# Nanobody design review: DNA starvation/stationary phase protection protein

The target is the DNA starvation/stationary phase protection protein from Mycoplasmatota.

Target sequence: MNQTIEALNRQVADFGVLYVKLHNYHWLVNGPQFYQLHMLFEKLYDETAERLDEIAERILQIGGVPLASLKEFLARTALLEARGNETPIEMINQTIYDFTTVNEGVRASLKTAQAEGDENTVDLLIGISRSLEKHLWMLGALEK

Starting nanobody, numbered sequentially rather than by an antibody scheme: EVQLVESGGGLVQAGGSLRLSCVASGITGGLDGIAWYRQPPGNERDWVATILRDSLRYADSVKGRFTVSRDNAKNTLYLQMNSLEPEDTATYYCWDARYAIWGQGTLVTVSS

Co-folded model of the target and the binder:
Amino acid sequence: MNQTIEALNRQVADFGVLYVKLHNYHWLVNGPQFYQLHMLFEKLYDETAERLDEIAERILQIGGVPLASLKEFLARTALLEARGNETPIEMINQTIYDFTTVNEGVRASLKTAQAEGDENTVDLLIGISRSLEKHLWMLGALEK
Amino acid sequence: EVQLVESGGGLVQAGGSLRLSCVASGITGGLDGIAWYRQPPGNERDWVATILRDSLRYADSVKGRFTVSRDNAKNTLYLQMNSLEPEDTATYYCWDARYAIWGQGTLVTVSS
């Protein structure tokens, strides 16, 4: 359980930073695709908030303490914050990169939970990984 | 400090080929999450190709004509451009998603 808790906290940090980053994109996107991308980034940060809450509460359920401050998120995350001057296509490509990075972390945590026999954490992480992969497919189609 | 420097641009006749380079300095762990973009004169910057992990992705307009590759020993991203068309005329930039930075660009002009 200690390795699973540590692993899940990496996802807490990543989803915490991603939440703010997707808000940055939602607020700052402009141009011909404004309506589409404005709504897309909102949908993505809403789902990110749901995943963050699910993972943090799972940590509590298995006896851990989730990271719960921006300082802790930034210290632990594999992601960079938004710069604030990205163009729409840069936002899309950065989101693809970030979701790929986060999904790799989710799959690594899945292996840790499997090794510790935590089937409920495995099930949660499978669902999260499946959702991230669907978004990556859709974002890749949008990049064309 | 990470920097990207493109080179290899120039004038080429339609149907010709050109190879662009993007040299990255100040990076660790090789090239990943790195892409080519282009900005045609008077137009917005468009995506061309990306290397992300082991995945190579291309814009539909360049599929089959352009090939992206990397040499991690030299920290260099390449773009091999074949069967060039006048519509490929643009300033070509490399972009690194890990550091959120652009190179300064290299101009490619394709004449008919």
């Amino acid at each position: 359980m200690n390795q699973t808790i540590e692993a899940l906290n990496r996802q807490v940090a990543d989803f915490g930073v991603l939440y703010v980053k997707l808000h940055n994109y939602h607020w700052l996107v402009n141009g011909p695709q404004f309506y589409q991308l404005h709504m897309l980034f909102e949908k993505l940060y809403d789902e990110t908030a749901e995943r963050l809450d699910e993972i943090a509460e799972r940590i509590l359920q298995i006896g851990g303490v989730p990271l719960a401050s921006l300082k802790e998120f930034l210290a632990r995350t594999a992601l960079l914050e938004a710069r604030g001057n990205e163009t729409p296509i840069e936002m899309i490509n950065q989101t693809i990169y970030d979701f790929t990075t986060v999904n790799e972390g989710v799959r690594a945590s899945l292996k840790t939970a499997q090794a510790e026999g935590d089937e409920n954490t495995v099930d949660l992480l499978i669902g999260i990984s499946r959702s991230l992969e669907k978004h990556l497919w859709m974002l890749g189609a949008l990049e064309k | 400090e990470v920097q990207l420097v493109e080179s290899g641009g120039g004038l080429v006749q339609a149907g010709g080929s050109l190879r662009l380079s993007c040299v990255a300095s100040g990076i660790t762990g090789g090239l990943d999450g790195i892409a080519w973009y282009r900005q045609p004169p008077g137009n917005e910057r468009d995506w061309v190709a990306t290397i992300l992990r082991d995945s190579l992705r291309y814009a539909d307009s360049v599929k089959g004509r352009f090939t992206v590759s990397r040499d991690n020993a030299k920290n260099t991203l390449y773009l091999q451009m074949n069967s060039l068309e006048p519509e490929d005329t643009a300033t070509y930039y490399c972009w690194d998603a890990r550091y959120a930075i652009w190179g300064q660009g290299t101009l490619v002009t394709v004449s008919s």

All structures and effects on binding described here are computed predictions, not laboratory measurements.

## Candidate 1

The binder mutations L52->H and R57->Y in CDR2, with Y99->W in CDR3, are expected to reduce affinity sharply. In the starting design, L52 rests against target Y97 and T100, R57 forms a salt bridge with target E143, and Y99 only grazes target L80. The candidate cannot be placed reliably, and no single mutation can be blamed.

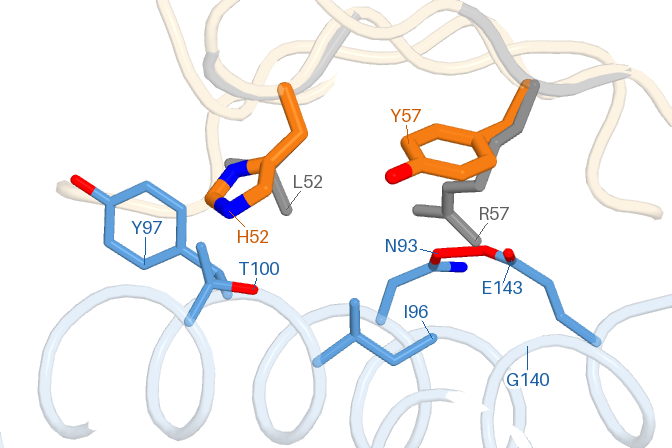
L52->H and R57->Y laid onto the earlier pose near target Y97, T100 and E143, with old side chains gray, new ones orange and target residues blue. Here and below, any dashes link polar atoms that lie close in one sampled model; the text follows the consensus of the predictions, so the two can differ.

## Candidate 2

With L52->R alone, predicted affinity falls steeply, and no dependable binding position emerges. Leucine offers a compact, nonpolar surface to target Y97 and T100, so a long, charged arginine probably fits this patch poorly.

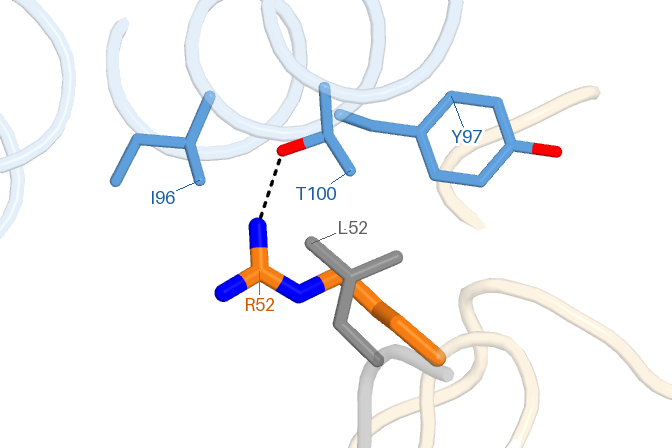
L52->R beside target I96, Y97 and T100.

## Candidate 3

Combining R57->S with the CDR3 mutations W95->D and I101->Q is far inferior by the score. Originally, W95 and I101 both brush target R83, and W95 also skims target Q94. Serine cannot keep the salt bridge to target E143, and removing hydrophobic side chains may unsettle CDR3, but the modelled complex is too uncertain to tell.

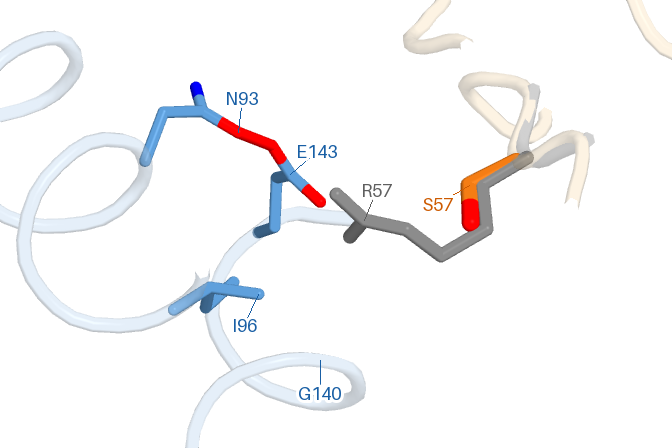
R57->S laid onto the earlier pose near target G140 and E143.

## Candidate 4

Together, R57->F, Y58->L and A100->F make predicted affinity fall a long way. Phenylalanine lacks the charge that pairs R57 with target E143. Y58 has no lasting target contact to lose, while A100 hydrogen-bonds through its backbone to target R83. Without a trustworthy new pose the cause stays open, and the starting nanobody remains the best design so far.

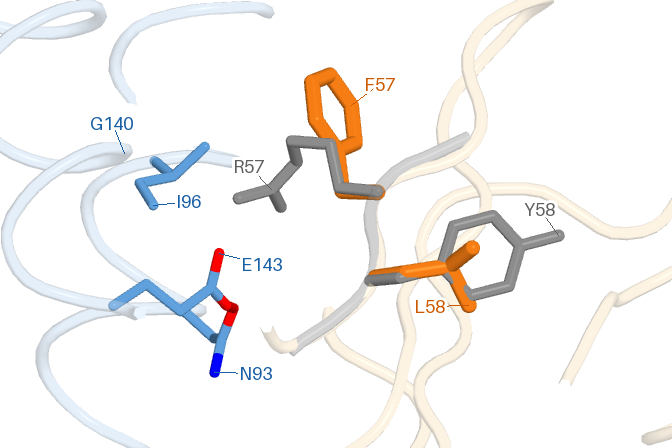
R57->F and Y58->L laid onto the earlier pose near target N93, I96, G140 and E143.

## Candidate 5

A100->Q, in CDR3, is expected to enhance affinity greatly. Where alanine offers only a backbone hydrogen bond to target R83, glutamine hydrogen-bonds to target K21, Q94 and the backbone of E81, and lies against target L80, R83 and Q94. Its amide both donates and accepts hydrogen bonds, and likely succeeds by reaching polar partners that a methyl group cannot. This becomes the best design so far.

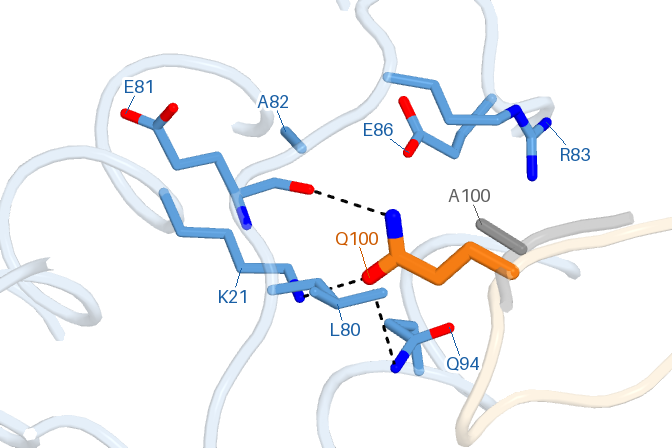
A100->Q among target K21, L80, E81, R83 and Q94.

## Candidate 6

Adding R57->L to the Q100 design is inferior by the score. Here arginine pairs with target E143, touches target G140 and hydrogen-bonds to its backbone. Leucine keeps no consistent contact, which suggests that this position needs reach and positive charge. R57 stays.

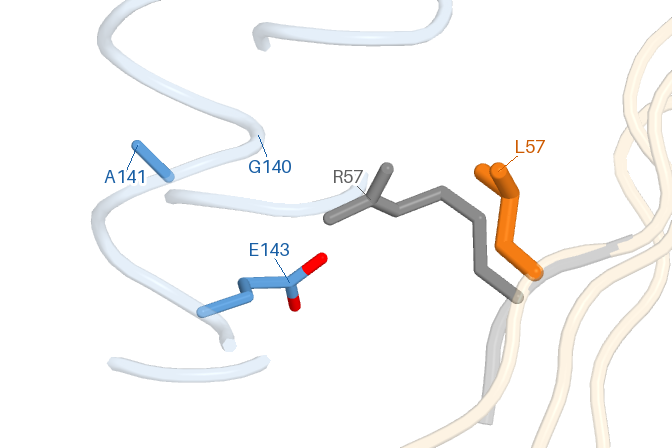
R57->L near target G140, A141 and E143.

## Candidate 7

After L52->V, predicted affinity falls. Both side chains touch target Y97 and T100, so the contacts alone do not explain the loss. The shorter valine may fill the space less snugly, and it is not carried forward.

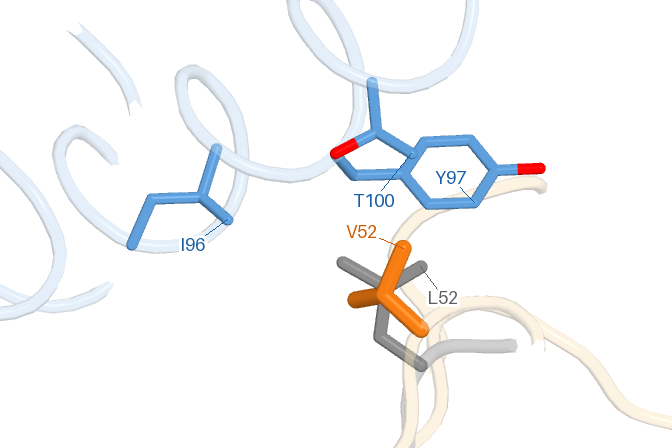
L52->V beside target I96, Y97 and T100.

## Candidate 8

The set R57->V, A59->E and A97->S is expected to reduce affinity heavily. Beforehand, R57 engages target G140 and E143, A59 lightly meets target K144, and A97 sits against target Y97 with a backbone hydrogen bond to target Q94. No convincing complex results. Removing a positive charge and adding a negative one may disfavor the approach to target E143.

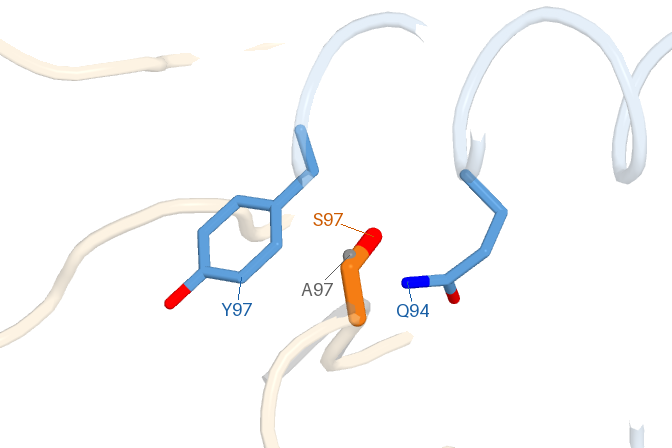
A97->S beside target Q94 and Y97.

## Candidate 9

With L52->I, A97->Y and Y99->R, predicted affinity rises. I52 keeps leucine's contacts with target Y97 and T100 and adds target I96. The binder's new Y97 retains the backbone bond to target Q94 and spreads over target N93, Q94 and Y97. R99, like the tyrosine before it, hardly reaches target L80.

Elsewhere, binder D32 gains a hydrogen bond to target Y97, and binder R45 a salt bridge to target E90. Binder Y37 shifts its packing from target I89 to E90, while binder W102 loses its hydrogen bond to that glutamate. Broader packing plausibly explains the gain, although no mutation is tested alone. All three join Q100 in the best design so far.

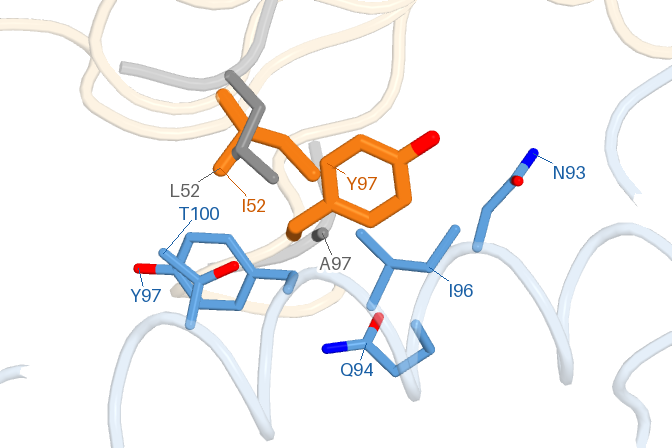
L52->I and A97->Y against target N93, Q94, I96, Y97 and T100.

## Candidate 10

The candidate carrying R57->N, Y97->V and R98->K is far inferior by the score. N57 trades the salt bridge with target E143 for a hydrogen bond to target K144, and V97 no longer packs against target Q94. K98 keeps arginine's contact with target Y97, adding target L80 and a backbone bond to target Q94. Those additions apparently fail to compensate. Target K144 also loses its backbone bond to binder D60 and lies near the like-charged binder K63.

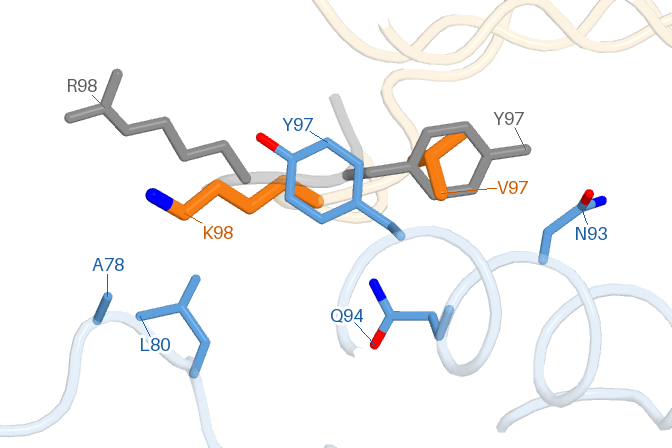
Y97->V and R98->K near target L80, N93, Q94 and Y97.

## Candidate 11

R53->L, in CDR2, makes predicted affinity fall sharply. Leucine still touches target T100 but loses arginine's hydrogen bond to target T101 and salt bridge to target E104. Binder W47 and D60 also lose contacts with target K144, as does binder W102 with target E90. Nonpolar contact alone seems insufficient at position 53.

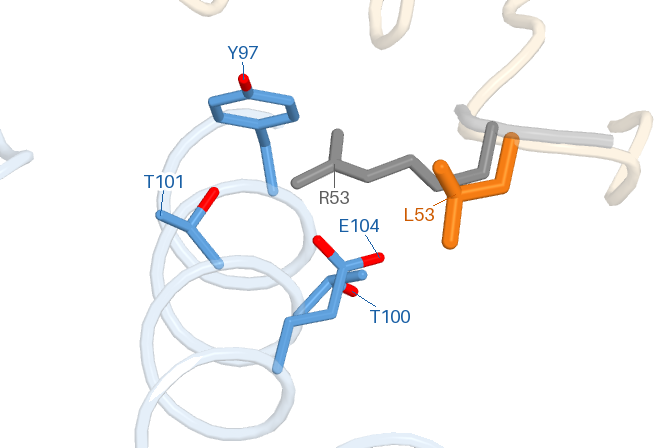
R53->L facing target T100, T101 and E104.

## Candidate 12

Changing CDR3 through Y97->L, R98->F and Q100->Y is expected to reduce affinity severely. In the best design so far, these residues cover target N93, Q94 and Y97 and bond to target K21, E81, R83 and Q94. The candidate finds no reliable placement. Tyrosine is unlikely to reproduce glutamine's hydrogen bonds, though either accompanying mutation could also contribute.

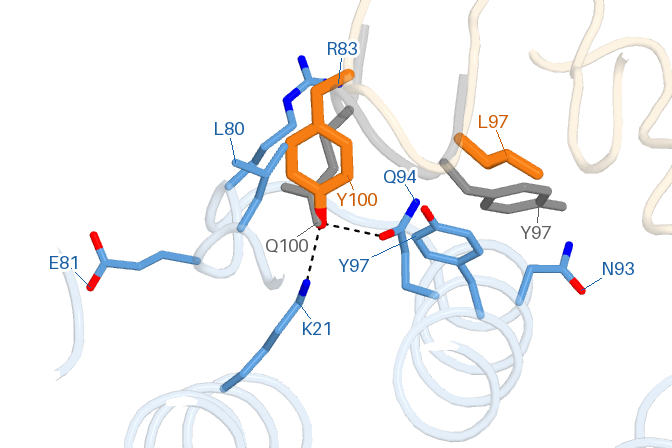
Q100->Y and Y97->L near target K21, E81, R83, Q94 and Y97.

## Candidate 13

R53->V is much inferior by the score. Valine gives up arginine's contacts with target T100 and T101 and only skims target E104, while the backbone bond from binder D60 to target K144 disappears. A short, uncharged side chain appears unable to hold this part of the helix.

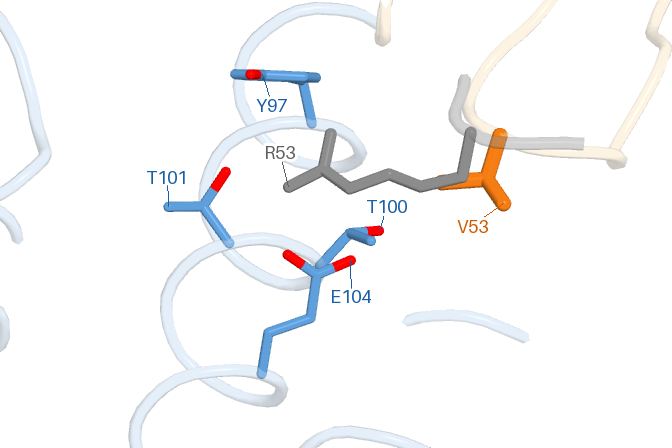
R53->V facing target T100, T101 and E104.

## Candidate 14

With the single binder mutation Y97->I, predicted affinity falls steeply. Isoleucine preserves the backbone bond to target Q94 and touches target N93 and Y97, but loses the packing against Q94. Other contacts rearrange, with binder W95 moving from target R83 to E90 and binder Y37 from target E90 to I89. The broad aromatic ring probably covers this helix better than a branched side chain can.

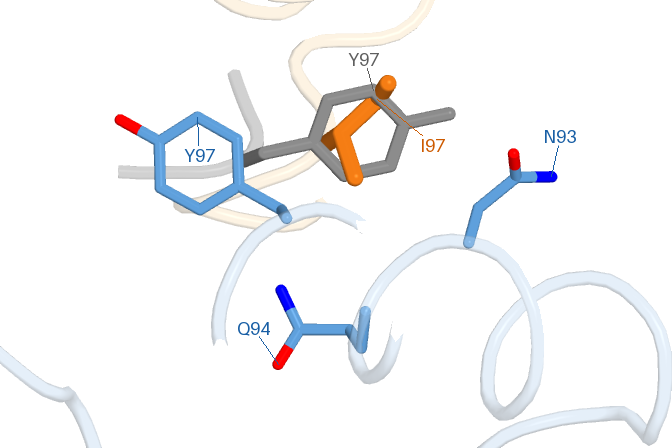
Y97->I against target N93, Q94 and Y97.

## Candidate 15

D32->Y in CDR1, alongside R57->Y and Q100->T, is expected to reduce affinity greatly. The original residues supply a hydrogen bond to target Y97, the salt bridge to target E143 and the polar network around target K21 and Q94, respectively. Threonine is probably too short to replace glutamine, but the pose is uncertain and the effects cannot be separated.

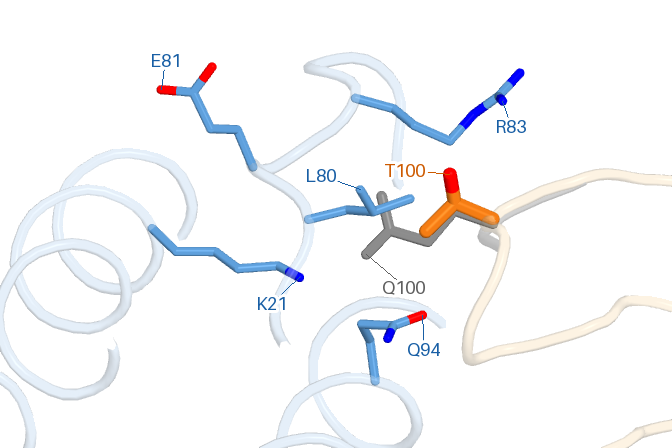
Q100->T laid onto the earlier pose near target K21, L80, E81, R83 and Q94.

## Candidate 16

The binder with Y97->K is far inferior by the score, and its position on the target is unresolved. Flexible, charged lysine is presumably a poor substitute for a ring lying across target N93, Q94 and Y97.

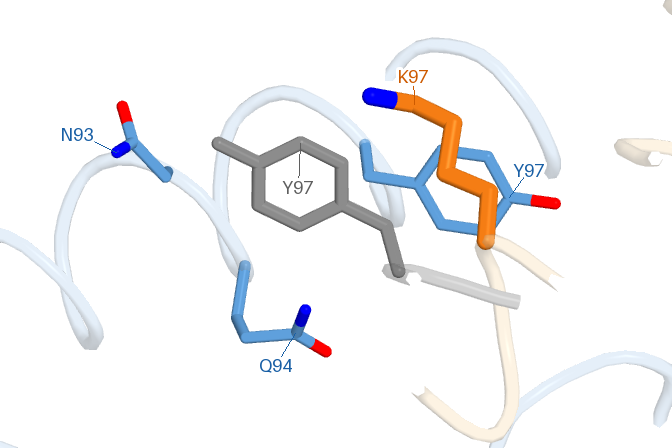
Y97->K near target N93, Q94 and Y97.

## Candidate 17

R53->G brings a large fall in predicted affinity. With no side chain, glycine keeps none of arginine's hold on target T100, T101 and E104. Binder D32 also loses its hydrogen bond to target Y97, and binder I52 and R57 their packing against target I96 and E143, respectively. R53 may therefore help seat the surrounding loops.

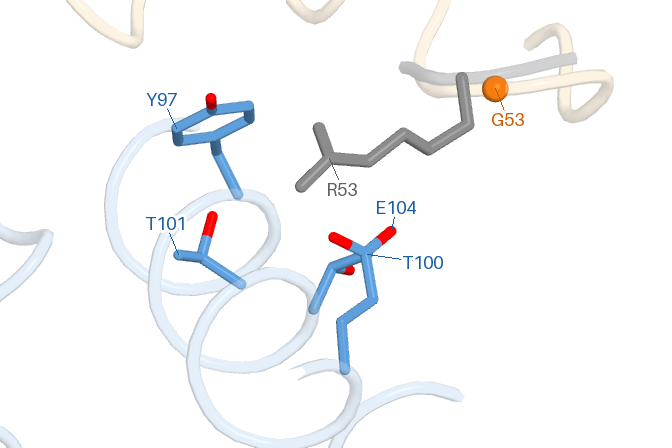
R53->G facing target Y97, T100, T101 and E104.

## Candidate 18

Together, D32->H, R57->N and Y97->V are expected to reduce affinity strongly. H32 touches target Y97 without aspartate's hydrogen bond, N57 touches target E143 without the salt bridge, and V97 loses the packing against target Q94. Framework bonds from Y37 to target N93 and from R45 to target E90 also vanish. New contacts, including a hydrogen bond from binder T50 to target N93, seem too little to compensate.

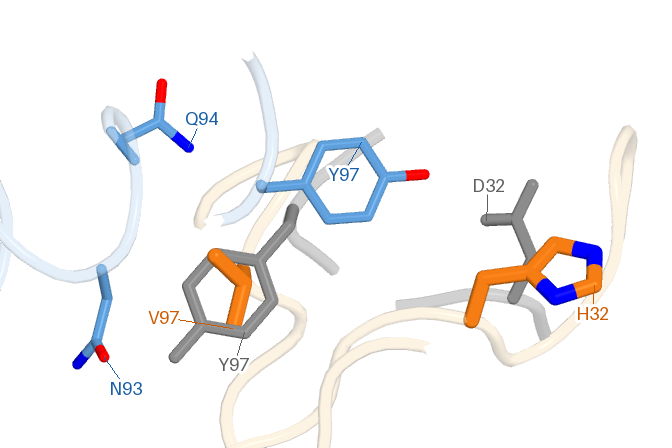
Y97->V and D32->H near target N93, Q94 and Y97.

## The best design and what the target wants

Candidate 9 is the best overall. It carries L52->I, A97->Y, Y99->R and A100->Q, and is far superior to the start by the score, with a confidently predicted interface.

Final sequence: EVQLVESGGGLVQAGGSLRLSCVASGITGGLDGIAWYRQPPGNERDWVATIIRDSLRYADSVKGRFTVSRDNAKNTLYLQMNSLEPEDTATYYCWDYRRQIWGQGTLVTVSS

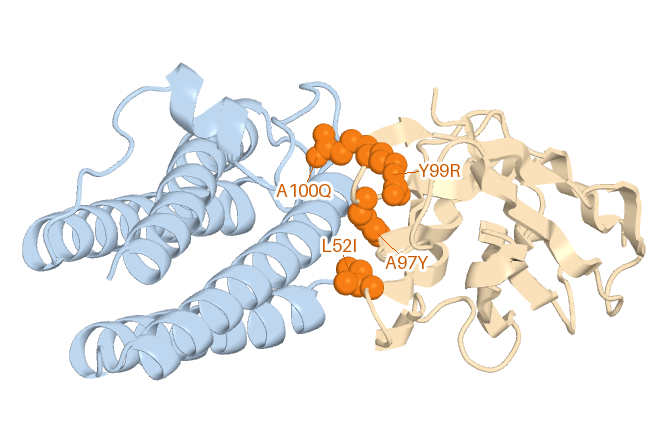
The final complex, with the target pale blue, the binder pale orange and the side chains that differ from the start as orange spheres.

In CDR3, the predictions favor glutamine at position 100, bonding to target K21, E81 and Q94, and tyrosine at 97, covering target N93, Q94 and Y97. In CDR2, they favor arginines at 53 and 57, opposite target E104 and E143, and leucine or isoleucine at 52, against target Y97 and T100.

Binder D32 and the framework residues Y37, R45, W47, D60 and W102 support the modelled interface, but none is mutated alone. R99 is carried along without evidence of a benefit of its own.

Single mutations argue against leucine, valine or glycine at binder position 53, leucine at 57, arginine or valine at 52, and isoleucine or lysine at 97. Aromatic residues and threonine at 100 fare poorly too, but appear only alongside other mutations. Overall, the predictions favor close packing around target Y97, flanked by long polar or positively charged side chains that should not be traded for hydrophobic ones.